Side-chain changes in a minibinder against a Hyphomicrobiales solute-binding protein

The target is a solute-binding protein family 3/N-terminal domain-containing protein from Hyphomicrobiales.

Target sequence: MTRSSAPVSVAVAALLLSAGARPAHAQHLPDLVTQDVLRVCSDPGNMPFSERKGGGFENKIAQIVADELKVKLRYYWLTQGPGFVRNTLGTGLCDLIIGTSGGDIVQATNPYYRSAYVLVARKGELADLKRLDDPRLKDRQIGIIAGTPPSNRLSELKLVGERIHAYAPYAFGAERKHQTVAAEVIADLAEKKIDVAILWGPAAGWLAKQSGVPMDVVPLLHEPGRPPLTFRVSMGVRHNENDWKRSLNTVLRKRKADIEAVLREYEVPLLAEEDTKPLDAADE

Starting minibinder: MKEEHKEIIEGFFKSPFGIHLNSKLDKELEKLYKELMEKAKNLSDEEFKKLFDEYAKKYSKIMLKHY

In silico complex, binder last:
Amino acid sequence: MTRSSAPVSVAVAALLLSAGARPAHAQHLPDLVTQDVLRVCSDPGNMPFSERKGGGFENKIAQIVADELKVKLRYYWLTQGPGFVRNTLGTGLCDLIIGTSGGDIVQATNPYYRSAYVLVARKGELADLKRLDDPRLKDRQIGIIAGTPPSNRLSELKLVGERIHAYAPYAFGAERKHQTVAAEVIADLAEKKIDVAILWGPAAGWLAKQSGVPMDVVPLLHEPGRPPLTFRVSMGVRHNENDWKRSLNTVLRKRKADIEAVLREYEVPLLAEEDTKPLDAADE
Amino acid sequence: MKEEHKEIIEGFFKSPFGIHLNSKLDKELEKLYKELMEKAKNLSDEEFKKLFDEYAKKYSKIMLKHY
């Protein structure tokens, strides 16, 4: 009959209790190096989309994703520009871009909203303005950001000359007053320096509201036979991260109403699916 | 390089409409950005302005290919 070694059992139990004392956490995130943290690639100064303080609509959508996945939210901050995807997703320092129009640069989720380039005018001054070929535009001061998709259409319509204000991202040698060029364009519209602005809708809606001047924000719908001015917006991940994309598609479906509420709060022009026709190859 | 000049270049190349770029456009613009950053070293404000205006025209030409 052996005497038991009870002291050893007590020491093992103490170690197990210490190892087991941690809070409940979310499930593992597939295809990702970092678990328990959603790492978002974002611009720290790009309102209404994003900012370091988390006040942009893409910041709020990122929080909805993190909440659904039951993980912490962290950012890798980089100013959006050439090489953004390569220097964020491509380095593995973050795993998600909230807003992208697709293409080959990322693997895209199912689209979660649709928007357009918009015409912006002071409310009531160009009633029922809907198209760039509206003859009322021939005599107006028009603001456009240089090199954006609508500029080719303006050239086709012979909307040229000194009344076309082509904004560059920064005025050379001038002190910056605005975080973005889109904000500068809307400020000039509010101050009657121009009569019409042509901007990306998700930027324009919020900026128009912030201006304090009532404005009409009118989507430029697809013209048959021309390049589209409407775009489907998805989240972006690295190519080959199929399980991660699948998880995000589930989140986007489940949290659709919450995400749409954020988009509407920020005055994002939301298009119905019929408003984006035809999108033959892009729909597939 | 003067910090002001760097900020002007970085702001100019900032995407004004979110991430709509395809990989060919992105690579072309990144090449232009890196070239400008290199050429802009140690320039006066007047020299920088001339160089920047040249590159703004190149940028616009590349962006029109996006269509």

All structures here are computed, and every effect on binding is a prediction drawn from them, not a measurement.

The first variant, Leu29Val/Phe48Ile/Ser60Asn, is a poorer predicted binder than the starting design, which remains the baseline. Binder Leu29 and Phe48 originally rest against target Pro82 and Phe172, respectively, while Ser60 has no steady partner. The variant cannot be placed reliably, but its smaller side chains may weaken those hydrophobic contacts.

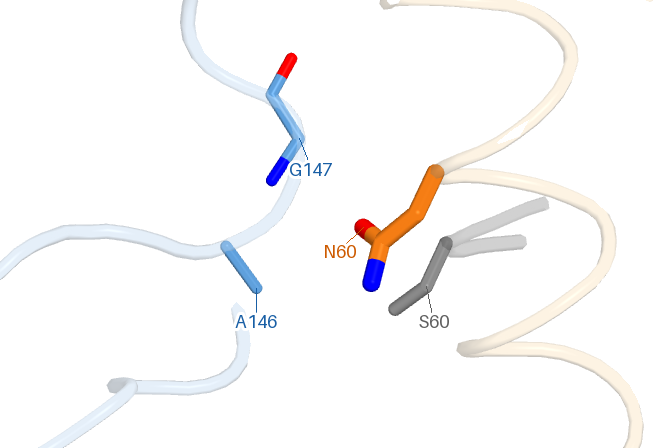
Ser60Asn near target Ala146 and Gly147, with the old side chain gray, the new one orange and target residues blue. The close-ups each come from a single predicted structure, whose polar contacts are dashed; the description keeps to bonds found in a majority of the models.

Lys14Ala/Ile19Val/Tyr67Phe is expected to reduce affinity greatly and yields no dependable pose. Alanine cannot keep the salt bridge from binder Lys14 to target Asp43, a plausible cost. The other mutations alter side chains lying against target Phe84, Ile97 and Thr100 (position 19) and Thr148 and Pro149 (position 67).

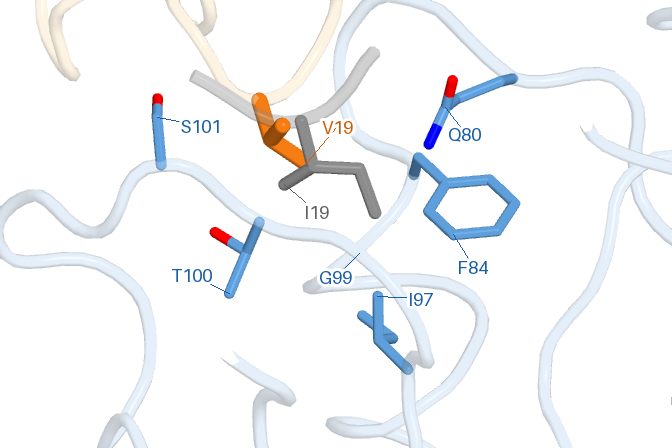
Ile19Val among target Phe84, Ile97 and Thr100.

His20Tyr/Leu21Ala/Leu64Lys is a better predicted binder and becomes the baseline. In the binder's central loop, Tyr20 lies against target Gly81 and Pro82, where histidine had no stable contact. Leu21 only grazed the target, whereas Ala21 forms backbone-to-backbone hydrogen bonds with target Asp104 and Ile105, perhaps because a small side chain lets the loop approach. Position 64 stays unengaged.

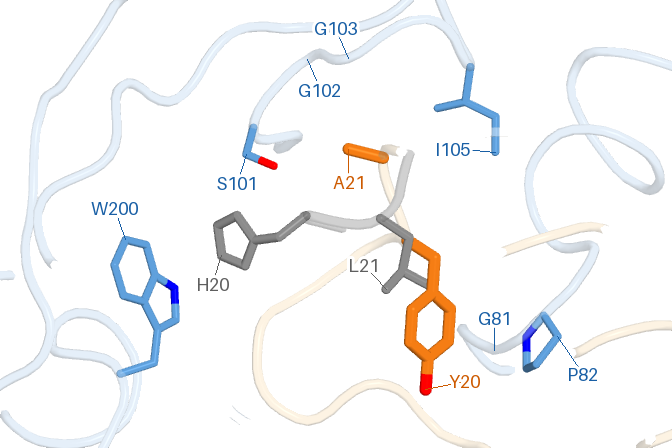
Leu21Ala and His20Tyr beside target Gly81, Pro82 and Ile105.

Lys27Trp/Tyr67Gln is expected to enhance affinity and is carried forward. In the binder's second helix, Trp27 leans on target Arg86, which lysine scarcely reached; an aromatic face plausibly suits arginine better than another positive charge. Gln67 gives up only faint contacts.

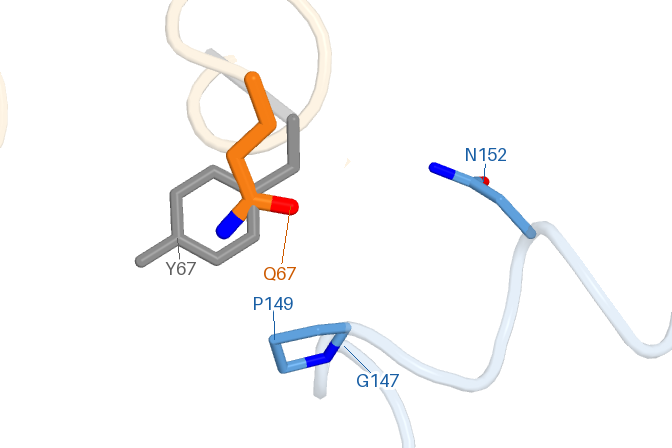
Tyr67Gln near target Gly147, Pro149 and Asn152.

Ile8Arg/Asn22Thr/Leu29Tyr is a far poorer predicted binder, with no trustworthy placement. In the baseline, Ile8 meets target Tyr170 and Phe172, Asn22 brushes target Asp104, and Leu29 meets target Pro82. Charge at position 8 or bulk at 29 may disrupt nonpolar packing.

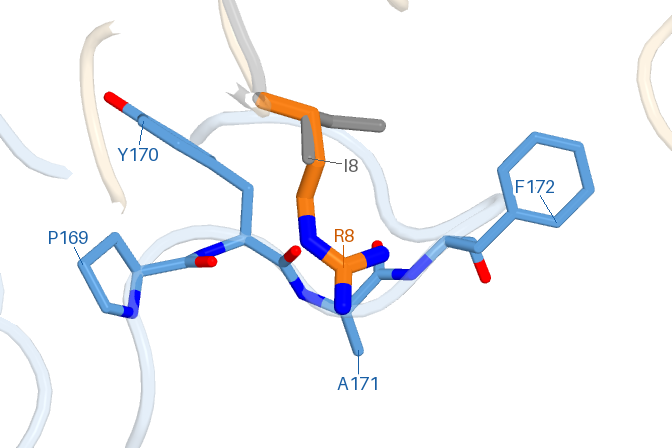
Ile8Arg, laid onto the baseline pose, near target Tyr170 and Phe172.

A large loss of affinity is also expected from Asp26Val/Glu30Met/Gln67Trp, whose pose is uncertain. Both original acids form salt bridges with target Arg86, and they hydrogen-bond to the target's Gly83 backbone and Asn87, respectively. Nonpolar side chains can do neither, which probably matters more than replacing the unengaged Gln67.

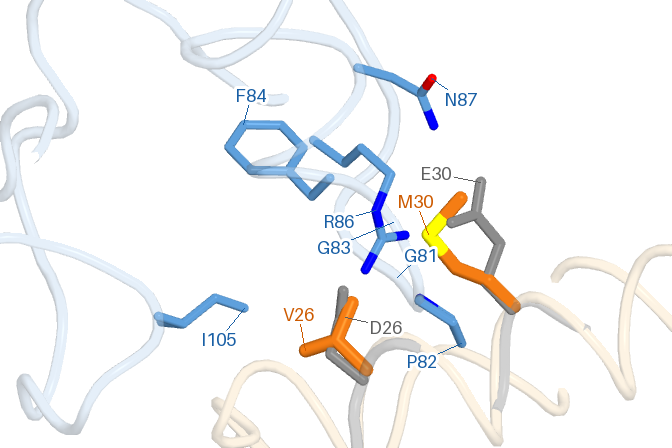
Asp26Val and Glu30Met, laid onto the baseline pose, beside target Gly83, Arg86 and Asn87.

Gly11Glu/Phe17His gives a better predicted binder and is retained. Glu11 reaches target Pro169 and Val181, where glycine offered little contact. Phe17 merely skimmed target Tyr117, but His17 hydrogen-bonds to it and nestles against target Trp200 and Phe231, suggesting that this aromatic pocket suits a polar ring. The bridge from binder Asp26 to target Arg86 lapses in this model.

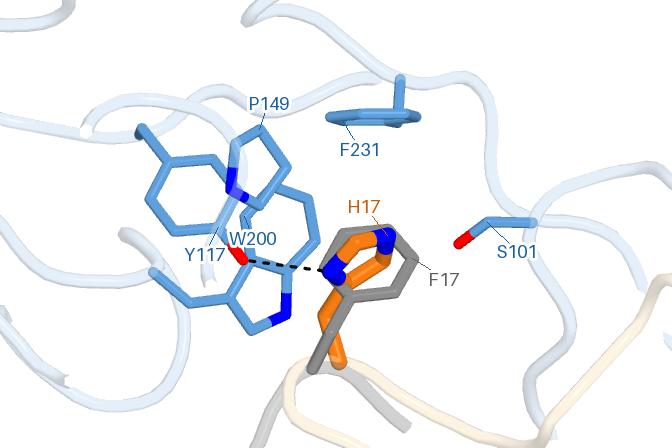
Phe17His among target Tyr117, Trp200 and Phe231.

Ser15Asp/Ser23Pro/Glu30Gln/Gln67Glu is expected to reduce affinity sharply. Pro23, lacking both a hydroxyl and a backbone NH, loses serine's hydrogen bonds to target Asp104. Gln30 trades a salt bridge with target Arg86 for a hydrogen bond, although binder Asp26 regains its bridge. Asp15 keeps a backbone hydrogen bond to target Gln80, Glu67 is unengaged, and binder His17 leaves target Tyr117. Several losses may therefore combine.

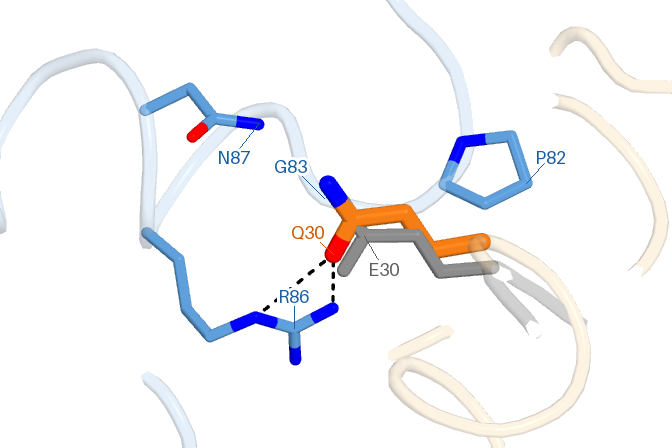
Glu30Gln beside target Arg86 and Asn87.

Phe13Ile/Ser23Thr/Phe52Ile is a much poorer predicted binder and cannot be positioned with confidence. It removes rings that contact target Pro82 and Tyr170, and adds a methyl group where binder Ser23 bonds to target Asp104. Either lost packing or crowding could be responsible.

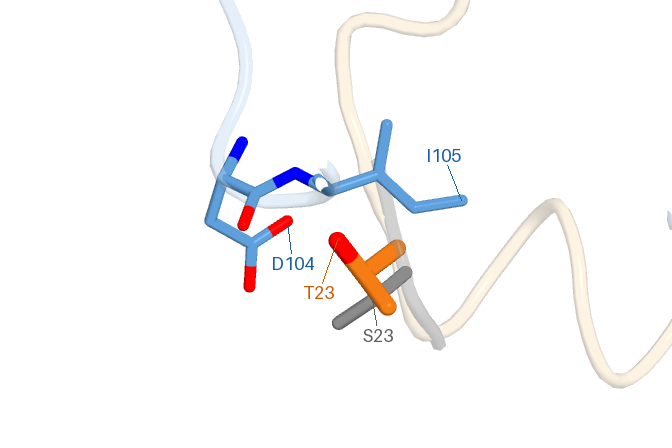
Ser23Thr, laid onto the baseline pose, beside target Asp104 and Ile105.

With Glu7Trp/Lys14Tyr/Gln67Tyr, expected affinity again falls steeply and the pose is unresolved. Binder Glu7 and Gln67 make little or no contact, whereas Lys14 engages target Asp43 and the Gly45 backbone. Losing lysine is a likely cause, though the mutation is not isolated.

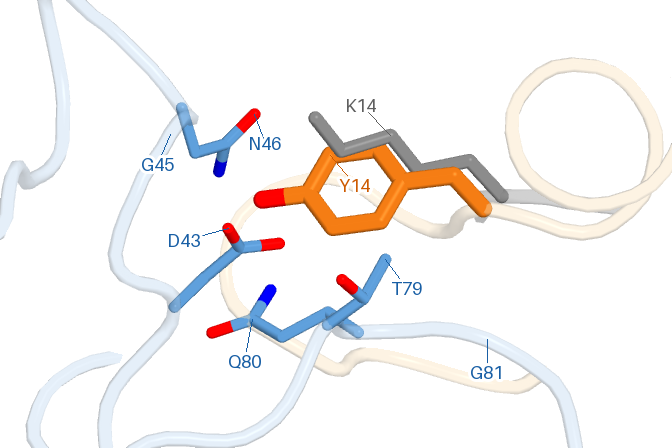
Lys14Tyr, laid onto the baseline pose, near target Asp43 and Gly45.

Glu11Arg/Phe12Val/Phe13Val/Glu30Lys is a far poorer predicted binder, again without a reliable complex. Positions 11 and 12 had contacted target Pro169, and position 13 target Pro82. The valines may leave gaps, while Lys30 would replace attraction to target Arg86 with repulsion.

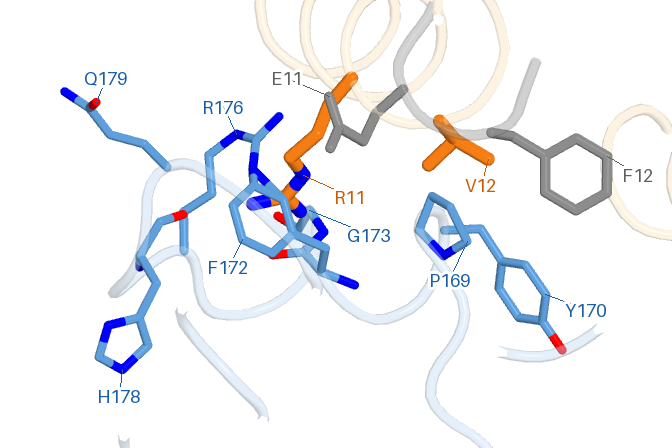
Glu11Arg and Phe12Val, laid onto the baseline pose, near target Pro169 and Arg176.

Glu11Gly/Gly18Arg/Tyr20His/Ala21Leu is expected to reduce affinity greatly. Arg18 gains a salt bridge to target Glu58 and new hydrogen bonds. The other mutations restore starting residues, however, giving up packing against target Val181, Gly81 and Pro82 and backbone bonds to target Asp104 and Ile105. Binder Ile19 also leaves target Phe84. The new contacts apparently cannot compensate.

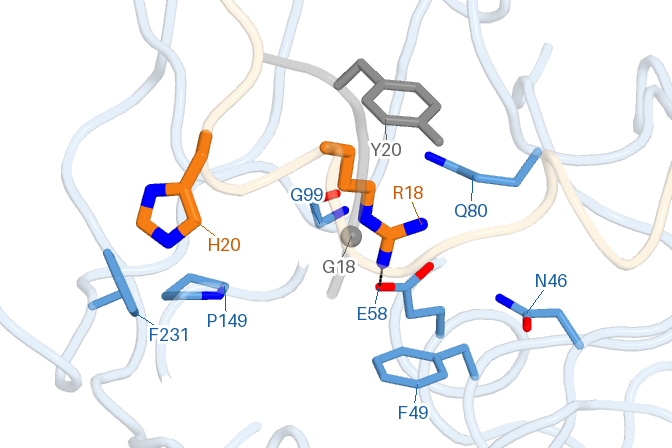
Gly18Arg and Tyr20His near target Glu58, Gln80 and Phe231, with the old binder laid onto the new pose.

Phe12Leu/Ser15Pro/Tyr33Met/Asp53Glu is expected to enhance affinity and becomes the baseline. Pro15 exchanges a backbone hydrogen bond with target Gln80 for packing against target Gly81, and may stiffen the loop. Met33 settles against target Pro82, which tyrosine hardly touched, and binder Asp26 recovers its bridge to target Arg86. Leu12 and Glu53 make less contact than their predecessors, and no single mutation can be credited.

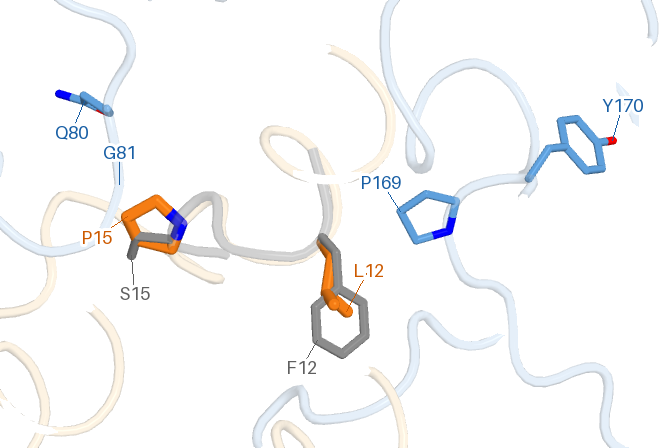
Phe12Leu and Ser15Pro near target Gln80, Gly81 and Pro169.

Lys14Glu/Phe48Arg is a much poorer predicted binder. Lys14 now only grazes target Asn46 and Gln80, and position 48 has no steady contact before or after, so the old contacts explain little. The binder shifts, with Glu14 hydrogen-bonding to target Ser101 and binder Glu11 losing target Pro169 and Val181, which may account for the decline.

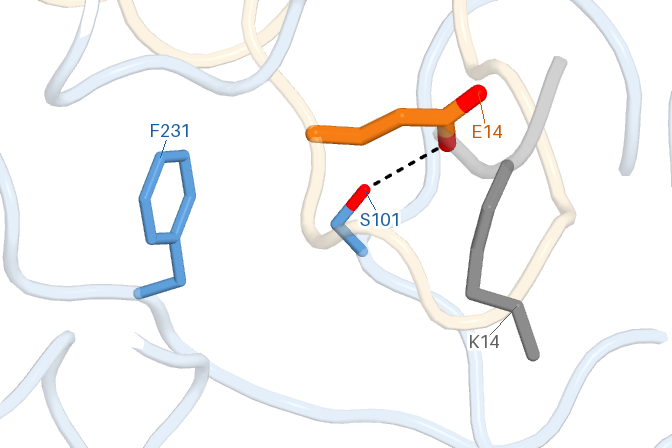
Lys14Glu near target Ser101 and Phe231, with the old binder laid onto the new pose.

Ile19Val/Phe52Ala/Gln67Tyr leaves predicted affinity about unchanged and is not adopted. Val19 keeps isoleucine's contacts with target Phe84, Ile97 and Thr100, suggesting it was not the main liability when combined with Lys14Ala. Position 52 remains marginal, and Tyr67 swaps a hydrogen bond to target Asn152 for packing against target Pro149.

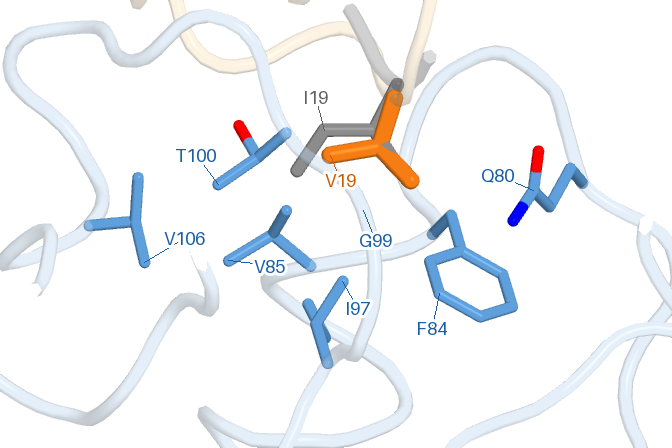
Ile19Val among target Gln80, Phe84, Ile97 and Thr100.

Leu12Ile/Asp26Gly is expected to reduce affinity severely and gives no credible pose. Leu12 only skims target Pro169, so Asp26Gly is the likelier cause: glycine removes a side chain engaging target Pro82, Gly83, Arg86 and Ile105, and may destabilize the helix.

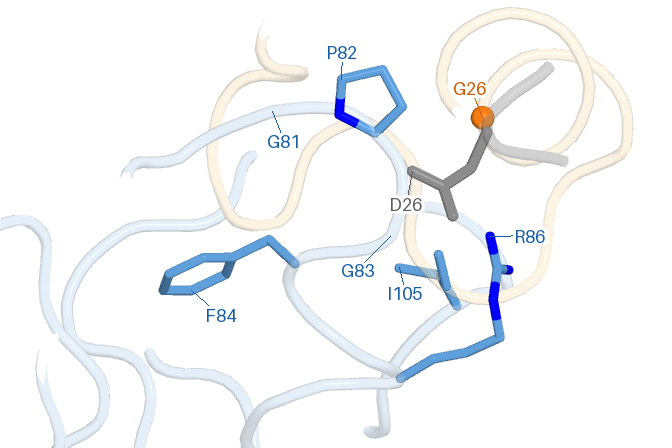
Asp26Gly, laid onto the baseline pose, beside target Pro82, Gly83, Arg86 and Ile105.

The best design, a far better predicted binder than the start with a confidently modelled interface, carries Gly11Glu/Phe12Leu/Ser15Pro/Phe17His/His20Tyr/Leu21Ala/Lys27Trp/Tyr33Met/Asp53Glu/Leu64Lys/Tyr67Gln.

Final sequence: MKEEHKEIIEELFKPPHGIYANSKLDWELEKLMKELMEKAKNLSDEEFKKLFEEYAKKYSKIMKKHQ

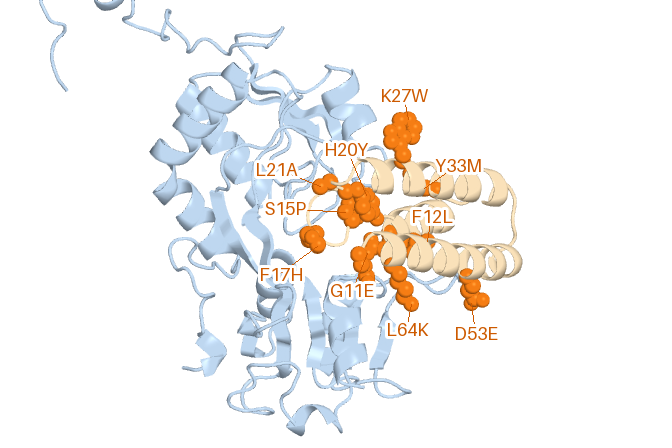
The final complex, with the target pale blue, the binder pale orange and side chains that differ from the start as orange spheres.

The predictions favor an interface carried by the binder's central loop and second helix, although mutations always came in groups and individual preferences remain inferences. Around target Gly81 and Pro82 they favor nonpolar and aromatic side chains: Phe13, Pro15, Tyr20, Leu29 and Met33. Target Arg86 is best met by acids at binder positions 26 and 30 and an aromatic ring at 27. Elsewhere, they favor a polar ring at 17 for target Tyr117, a branched aliphatic residue at 19 for target Phe84 and Ile97, and small Ala21 and Ser23 for hydrogen bonding along target Asp104 and Ile105. In the first helix, Ile8 and Glu11 extend the interface to target Tyr170 and Val181.

The same predictions argue against removing the acids at 26 and 30, replacing Lys14 or Ser23, shrinking Phe13, or adding contacts at the expense of the loop's existing fit.